Engineer: Which surface of the target, a DUF3870 domain-containing protein from Clostridiaceae, does this 93-residue minibinder cover?

Target: MGVIELYKNQVFLTGYAKLPEGITARELYGVVALAMTVDKCTGEILDVEPTLSTYLGRTFVKELLVGEKISDLNQLEMKVKKHYFGSAKKAILTTIKMCHKNFSKINGKLV

Starting binder: DEESAEAVFAASSRARFLIQMLAALAAMLESFEEGGDDDDDDDDEEFDPEIAIAAAEAILAQLKSQGIKLSPRQYAILQRAVRVIEEARRRSS

A model of the two together, with the target as the first chain:
Amino acid sequence: MGVIELYKNQVFLTGYAKLPEGITARELYGVVALAMTVDKCTGEILDVEPTLSTYLGRTFVKELLVGEKISDLNQLEMKVKKHYFGSAKKAILTTIKMCHKNFSKINGKLV
Amino acid sequence: DEESAEAVFAASSRARFLIQMLAALAAMLESFEEGGDDDDDDDDEEFDPEIAIAAAEAILAQLKSQGIKLSPRQYAILQRAVRVIEEARRRSS
């Protein structure tokens, strides 16, 4: 009962992106991917893991987004633009937009 | 020591994340191949197999470079995903 409850209301969302121009299809590390777990009913982001190379970078992005709503794209984008200045900034924003769109498809029912 | 304890815990958590994401990318690539014409939820505008393949390859490289130990179940998932990704790359080149 308890274990099933942990997964009943969660969805796993993914997004991926290449940087424009400076990173070609020939570079294996020129792509950023990001996954998150989200409460299906509320849209609350519960965990985030981007494919950044450092623990600090991964943790920083996670802390920016956990607790926010994946449905509130403007808030997510504002926090990233305001606080994250790593080279993957644009790619991270794209991956978040993809997670947002994927969430909308799964829960396309709006009130 | 903070480096050993936190590094081991972070690598274990990262292995789980990377394997799950790899499995998801492989599943999307398989679904794209099978549902190319008659699909109800396959959106070509949002799914780009070239970027998905590159993302999967980047994840594989990170798993390899970090020397992350995988459980037998994780290793099986990895091997299955590798076959899917390599086949997708071969078809796209």
């Amino acid at each position: 009962m308890g274990v099933i409850e942990l997964y009943k209301n969660q969805v796993f969302l993914t997004g991926y992106a290449k940087l424009p121009e400076g990173i070609t299809a020939r570079e294996l590390y020129g792509v950023v991917a990001l996954a998150m777990t989200v409460d299906k009913c509320t849209g609350e982001i519960l965990d985030v893991e981007p494919t950044l190379s450092t623990y600090l970078g991964r943790t920083f992005v996670k802390e920016l987004l956990v607790g926010e709503k994946i449905s509130d794209l403007n808030q997510l984008e504002m926090k990233v633009k305001k606080h994250y200045f790593g080279s993957a900034k644009k790619a991270i924003l794209t991956t978040i937009k993809m997670c947002h769109k994927n969430f909308s498809k799964i829960n396309g029912k709006l009130v | 020591d903070e480096e050993s304890a936190e590094a081991v815990f972070a690598a274990s958590s990262r292995a789980r994340f990377l394997i799950q994401m790899l499995a998801a990318l492989a599943a999307m690539l398989e679904s794209f191949e099978e549902g190319g014409d008659d699909d109800d939820d396959d959106d070509d505008e949002e799914f780009d197999p070239e970027i998905a393949i590159a993302a999967a390859e980047a994840i594989l490289a990170q798993l390899k470079s970090q020397g992350i130990k995988l459980s037998p179940r994780q290793y099986a998932i990895l091997q299955r995903a590798v076959r899917v990704i390599e086949e997708a790359r071969r078809r796209s080149s």

Analyst: Mainly a face of β-strands and adjoining loops. The binder's first helix lies over target F12, A35 and E49, and its second over Y16, Y29 and V31. All structures and binding effects here are computational inferences, not observations.

Engineer: In what direction, if any, would R14M move binding?

Analyst: Downward, by prediction. Binder R14, in the first helix, rests against target R58 despite their like charges. Methionine removes that repulsion, yet the variant has no reliable placement, so arginine may contribute more than this contact suggests.

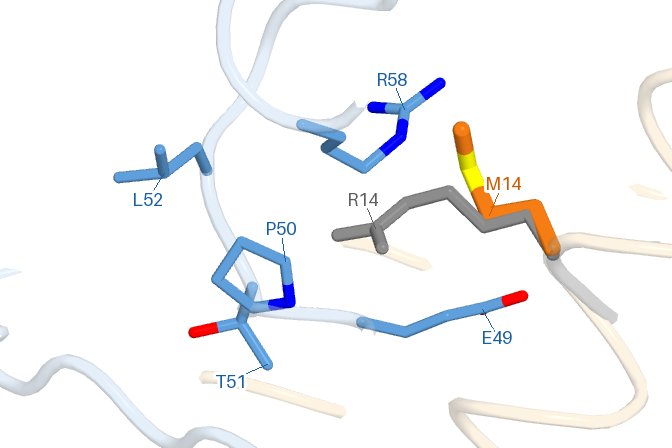
R14M, overlaid on the earlier pose near target E49 and R58, with the old side chain gray, the new orange and target residues blue. Dashes in these pictures mark polar contacts in a single prediction; the text counts only contacts that most of the models share.

Engineer: If we make L25M/E57Q, do we lose affinity?

Analyst: No, predicted affinity is kept. Binder L25 in the first helix leans on target Y16, while E57 in the second has no lasting partner. The variant's placement is too uncertain to describe new contacts, and the starting design stays.

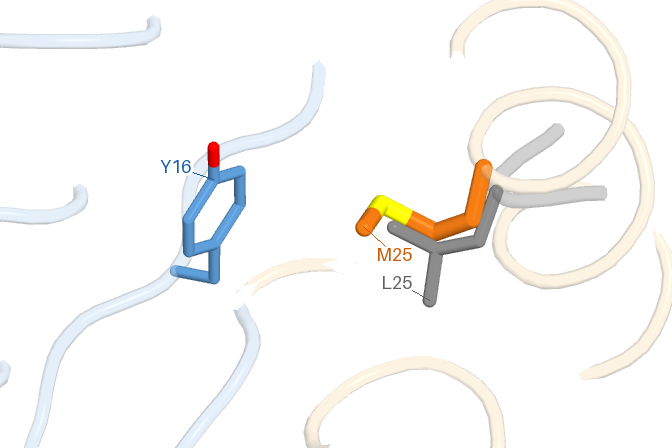
L25M beside target Y16.

Engineer: Briefly, what is the expected effect of R14E/A54G?

Analyst: It is expected to diminish binding. Glutamate could in principle attract target R58, but no dependable pose emerges. Glycine also removes the methyl that binder A54 sets against target V31 and tends to loosen helices, so either substitution could be responsible.

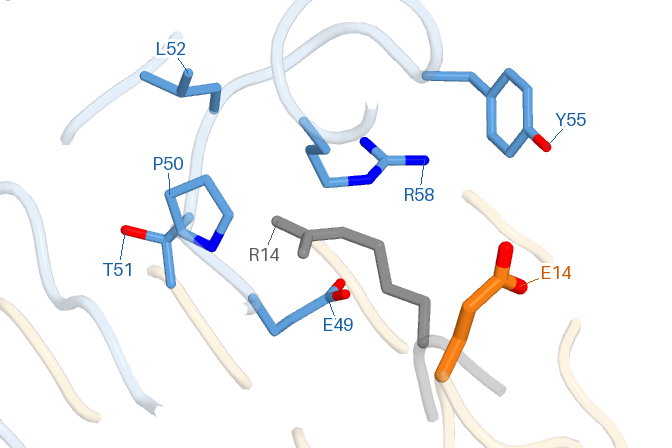
R14E near target E49, L52 and R58.

Engineer: How would E46D change engagement with the target?

Analyst: It leaves modelled engagement about unchanged. Binder E46, in the acidic loop, lies against target K101, and the shorter aspartate forms a salt bridge there. An exposed ion pair may add little, and the substitution is not kept.

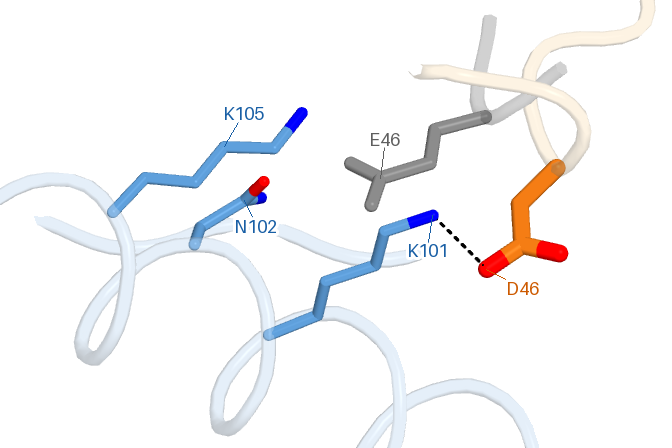
E46D near target K101, N102 and K105.

Engineer: What does S13R do to binding?

Analyst: It greatly strengthens predicted binding. Binder S13, in the first helix, has no consistent contact. Arginine reaches target D47 and E49, forms salt bridges with both, and hydrogen-bonds to the V48 backbone. A long cation suits this acidic patch, apparently outweighing repulsion from target K62. Binder F17 also gains contact with target M36 and T37. This becomes the running best.

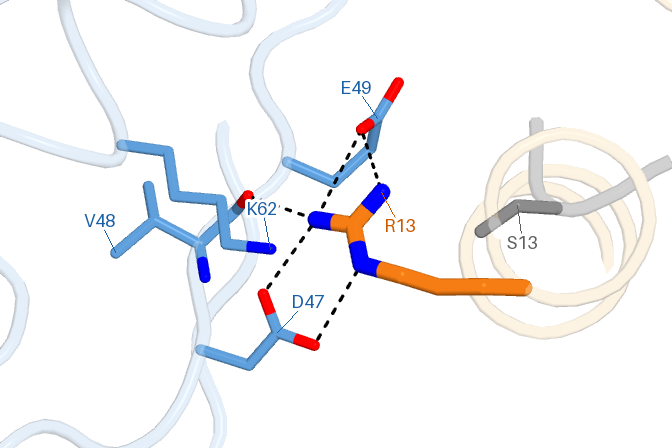
S13R with target D47, V48, E49 and K62.

Engineer: Rate R13M/L18M/A55Q as a modification.

Analyst: Very harmful, the prediction says, with no trustworthy pose. Methionine cannot replace binder R13's salt bridges, the likeliest cause. But binder L18, which grazes target T51, and A55, which grazes Y16, V31 and A33, change too and may contribute.

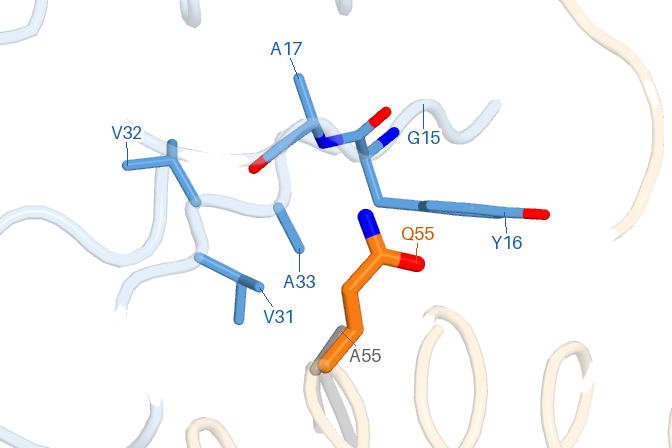
A55Q, overlaid on the earlier pose near target Y16, V31 and A33.

Engineer: Which way would Q20P/A52V/E57G move binding?

Analyst: Downward, in the model. Binder positions 20 and 52 still meet target F12 and Y16, respectively. However, glycine gives up the contact E57 now makes with target Y29, and binder I51 loses target A17. Proline and glycine may also destabilize their helices.

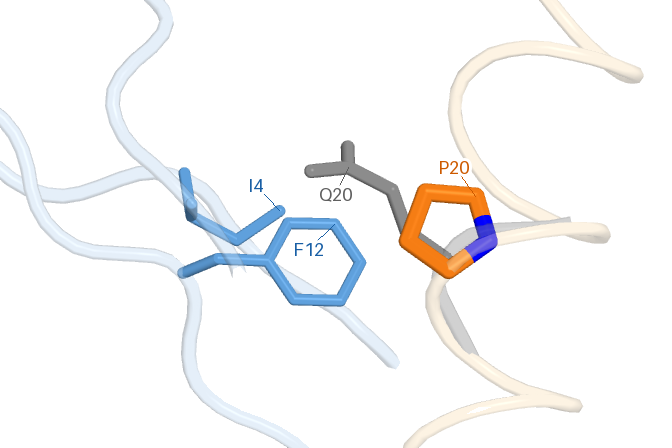
Q20P beside target I4 and F12.

Engineer: Do we lose affinity with R89L?

Analyst: Yes, predicted affinity falls. Neither side chain at this third-helix position holds a target contact, and binder I51 actually gains one with target V31. The contacts don't explain the decline.

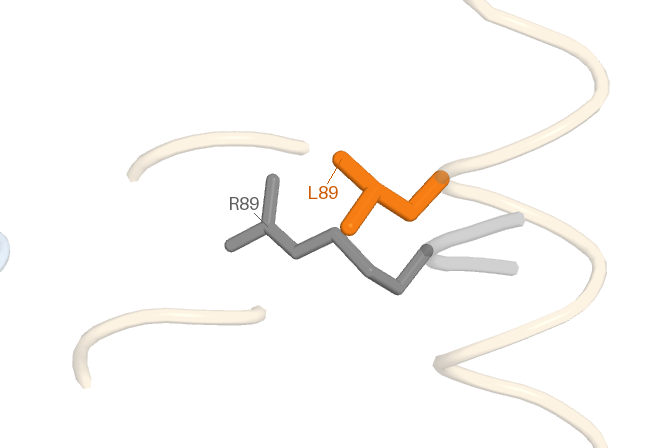
R89L, with no target residue close enough to draw.

Engineer: What should I expect from D42W/E57M?

Analyst: No real effect on computed binding. Binder D42 has no regular partner, and tryptophan in that loop only brushes target N102 and K105. Methionine lies against target Y29 as E57 does, while binder F17 loses target M36. The running best stands.

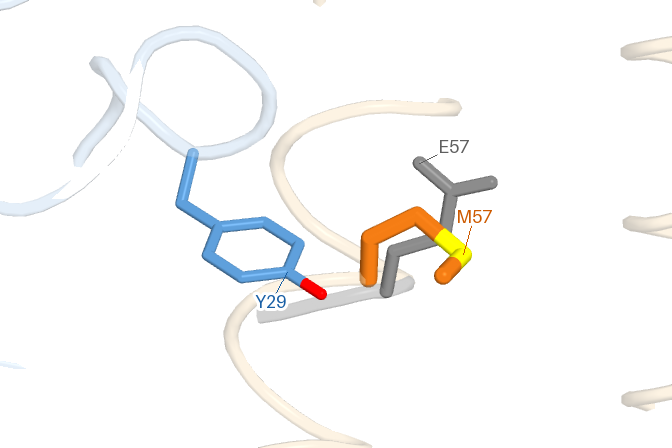
E57M beside target Y29.

Engineer: How would L18H/A24D change engagement?

Analyst: It strengthens predicted engagement and becomes the running best. In the first helix, histidine skims target E49 as well as the T51 that leucine grazes. Binder A24 only brushes target T14, whereas aspartate reaches F12. Binder F17 loses target M36 and A52 loses Y16, so the contacts give no clear reason, and neither substitution can take the credit alone.

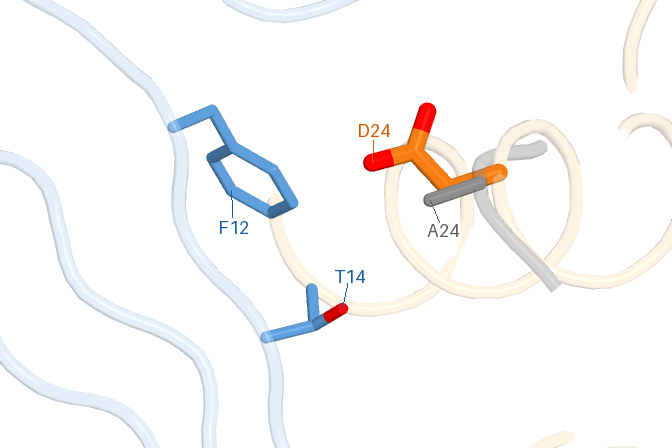
A24D near target F12 and T14.

Engineer: What does R14S/R16Q do to binding?

Analyst: It sharply weakens predicted binding. Binder R14 by now forms a salt bridge with target E49, and serine offers only a hydrogen bond. Binder position 16 trades contact with target V3 for a hydrogen bond to Y7. Binder R13 also loses its links to target E49 and the V48 backbone, suggesting that the neighboring arginines work together.

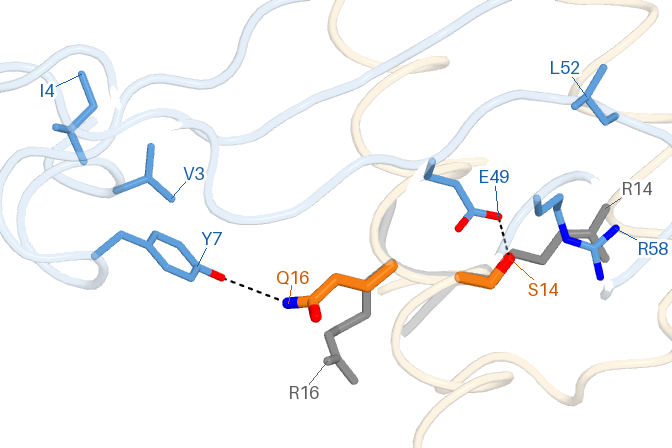
R14S/R16Q near target V3, Y7, E49 and R58.

Engineer: How do you rate R14K/A58Q/A61E?

Analyst: Very harmful, most likely, going by the model. Lysine keeps the charge near target R58 but loses the bridge to E49. In the second helix, binder Q58 retains target Y29 and hydrogen-bonds to T51, but E61 largely gives up alanine's contact with Y29. Binder F17 and M21 lose packing too. Arginine's broad charged tip may matter at 14, though this variant doesn't isolate it.

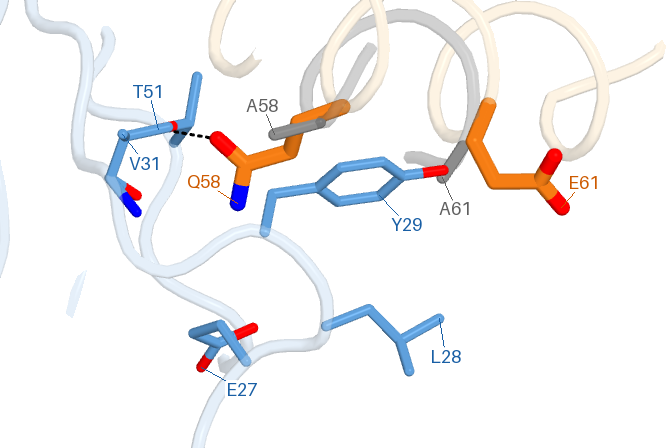
A58Q/A61E near target Y29, V31 and T51.

Engineer: In what direction would A10E/D48N/I59V move binding?

Analyst: Upward, by prediction, making it the running best. Binder positions 10 and 48 start without steady partners; E10 now sits near like-charged target E49, and N48 grazes Y16. The smaller V59 eases away from target A33 and T51. Any benefit may be indirect: binder F17 regains target M36, D24 exchanges F12 for a hydrogen bond to T14, and Q62 bonds to the L52 backbone. The individual contributions are unresolved.

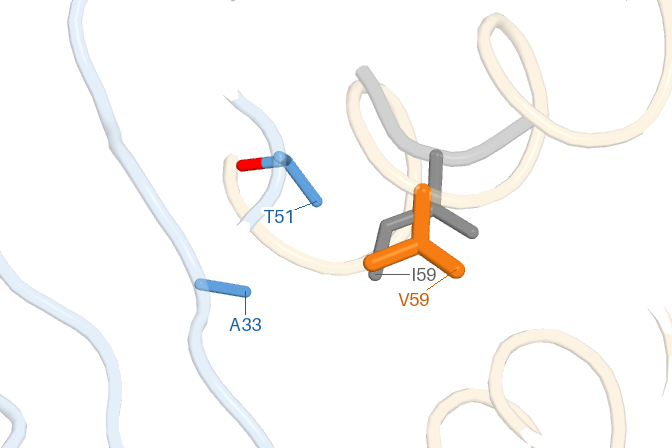
I59V beside target A33 and T51.

Engineer: If we make E57L/A58Q/I77V, do we lose affinity?

Analyst: No, computed affinity holds. Leucine keeps binder position 57 against target Y29, and Q58 swaps alanine's Y29 contact for a hydrogen bond to the target L28 backbone. In the third helix, V77 newly meets target V3, but binder Q62 loses its backbone bond. Gains and losses may cancel, and the variant is not carried forward.

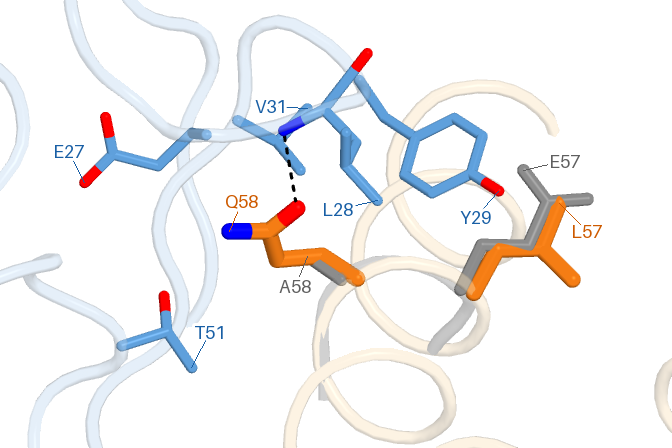
E57L/A58Q near target L28, Y29 and T51.

Engineer: In short, what is expected of Q20G/E50I/S93Q?

Analyst: It is expected to diminish binding. Binder Q20 lies against target F12, which glycine scarcely reaches, and neighboring M21 loses target F12 and L34. Binder positions 50 and 93 have no stable contacts before or after, so thinner first-helix packing is a plausible cause.

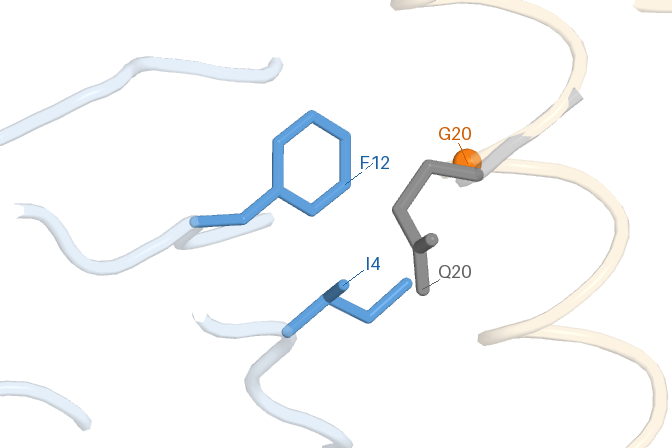
Q20G near target I4 and F12.

Engineer: How would F17V/M28L/A58I change engagement?

Analyst: It weakens modelled engagement. Binder F17 spans target F12, A35, M36, T37, D47 and E49, and valine retains only F12 and E49, probably too small to fill the space. Binder position 28 grazes target Y16 either way, while position 58 shifts from target Y29 to V31 and T51. Binder D24 and Q62 also lose their hydrogen bonds, so the ring may not be the whole story.

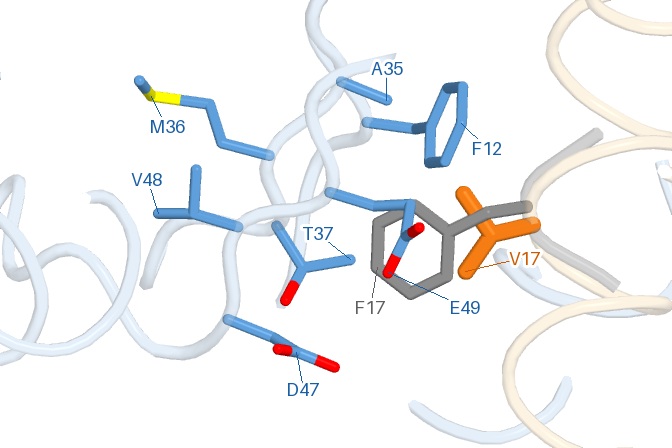
F17V among target F12, A35, M36, T37, D47 and E49.

Engineer: What does E57F/Q62T do to binding?

Analyst: It greatly weakens predicted binding. Phenylalanine preserves binder position 57's contact with target Y29. Threonine, though, seems too short to replace binder Q62, losing both target T51 and the L52 backbone bond. Binder M21 also loses target A33 and L34, and D24 its bond to T14. Q62T is the likelier cause, though it isn't tested alone.

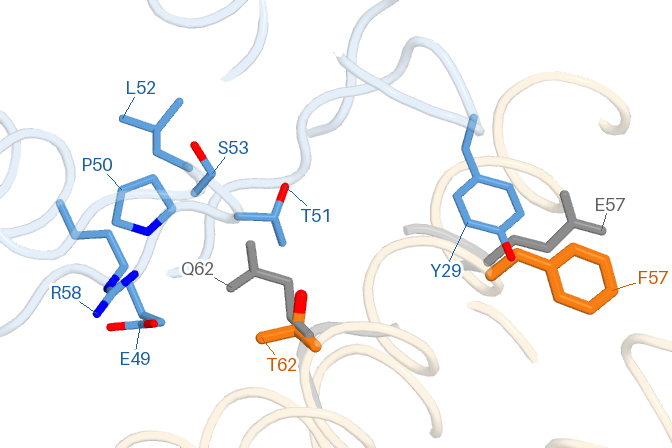
E57F/Q62T near target Y29, T51 and L52.

Engineer: Rate E46Q/A55Q/A58I.

Analyst: Probably harmful, as computed. Neutral glutamine removes the salt bridge binder E46 now makes with target K101. Binder position 55 leaves target Y16 for V31 and a hydrogen bond to the V32 backbone, and 58 leaves Y29 for L28, V31 and T51. Binder E57 loses target Y29 and Q62 its backbone bond, suggesting that the added bulk displaces the second helix.

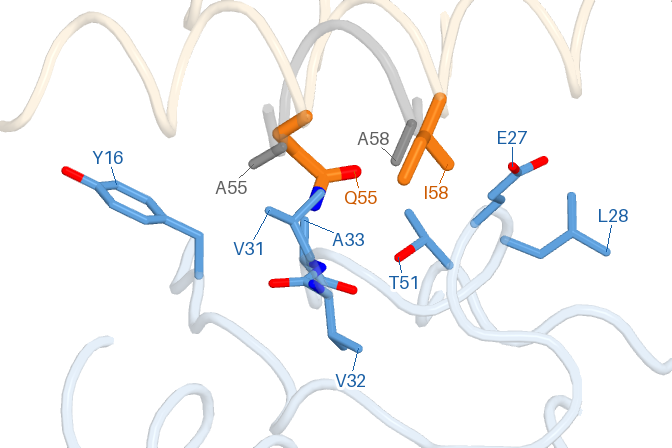
A55Q/A58I near target Y16, L28, V31, V32 and T51.

Engineer: Which design is best overall?

Analyst: The one carrying A10E/S13R/L18H/A24D/D48N/I59V. It has a confidently modelled interface and is predicted to bind far better than the start.

Final binder: DEESAEAVFEASRRARFHIQMLADLAAMLESFEEGGDDDDDDDDEEFNPEIAIAAAEAVLAQLKSQGIKLSPRQYAILQRAVRVIEEARRRSS

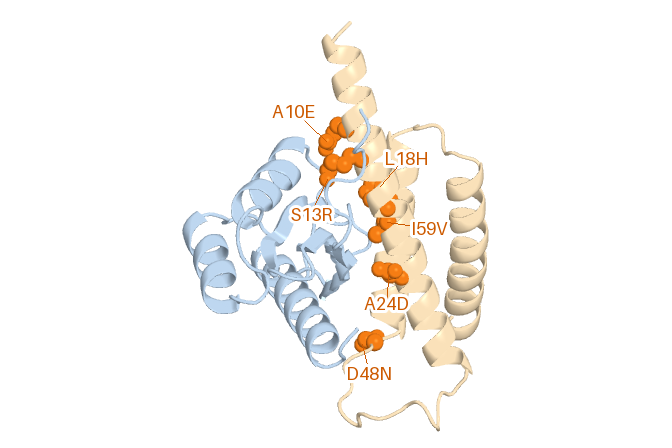
The final complex, with the target pale blue, the binder pale orange and side chains that differ from the start as orange spheres.

Engineer: What does this target want from a binder?

Analyst: The predictions favor arginines at binder positions 13 and 14, facing the acidic patch of target D47 and E49. Position 13 gives the clearest single gain, and every variant replacing R14 fares worse.

Evidence elsewhere comes from contacts and combined substitutions. It favors a large aromatic at binder 17 and hydrophobic M21 across the target's strands, with Q20 against target F12. It also favors hydrogen-bonding side chains at binder 24 and 62, reaching target T14 and the L52 backbone. Alanines at binder 54, 55, 58 and 61 suit the close fit over target V31, Y16 and Y29, although 58 can accommodate glutamine. Binder 57 tolerates several side chains, and 46 accepts either acid opposite target K101.

The predictions argue against shrinking binder F17 or Q62, crowding the second helix, and putting glycine or proline into the interface helices. R89L warns that even a substitution away from the target can lower predicted affinity.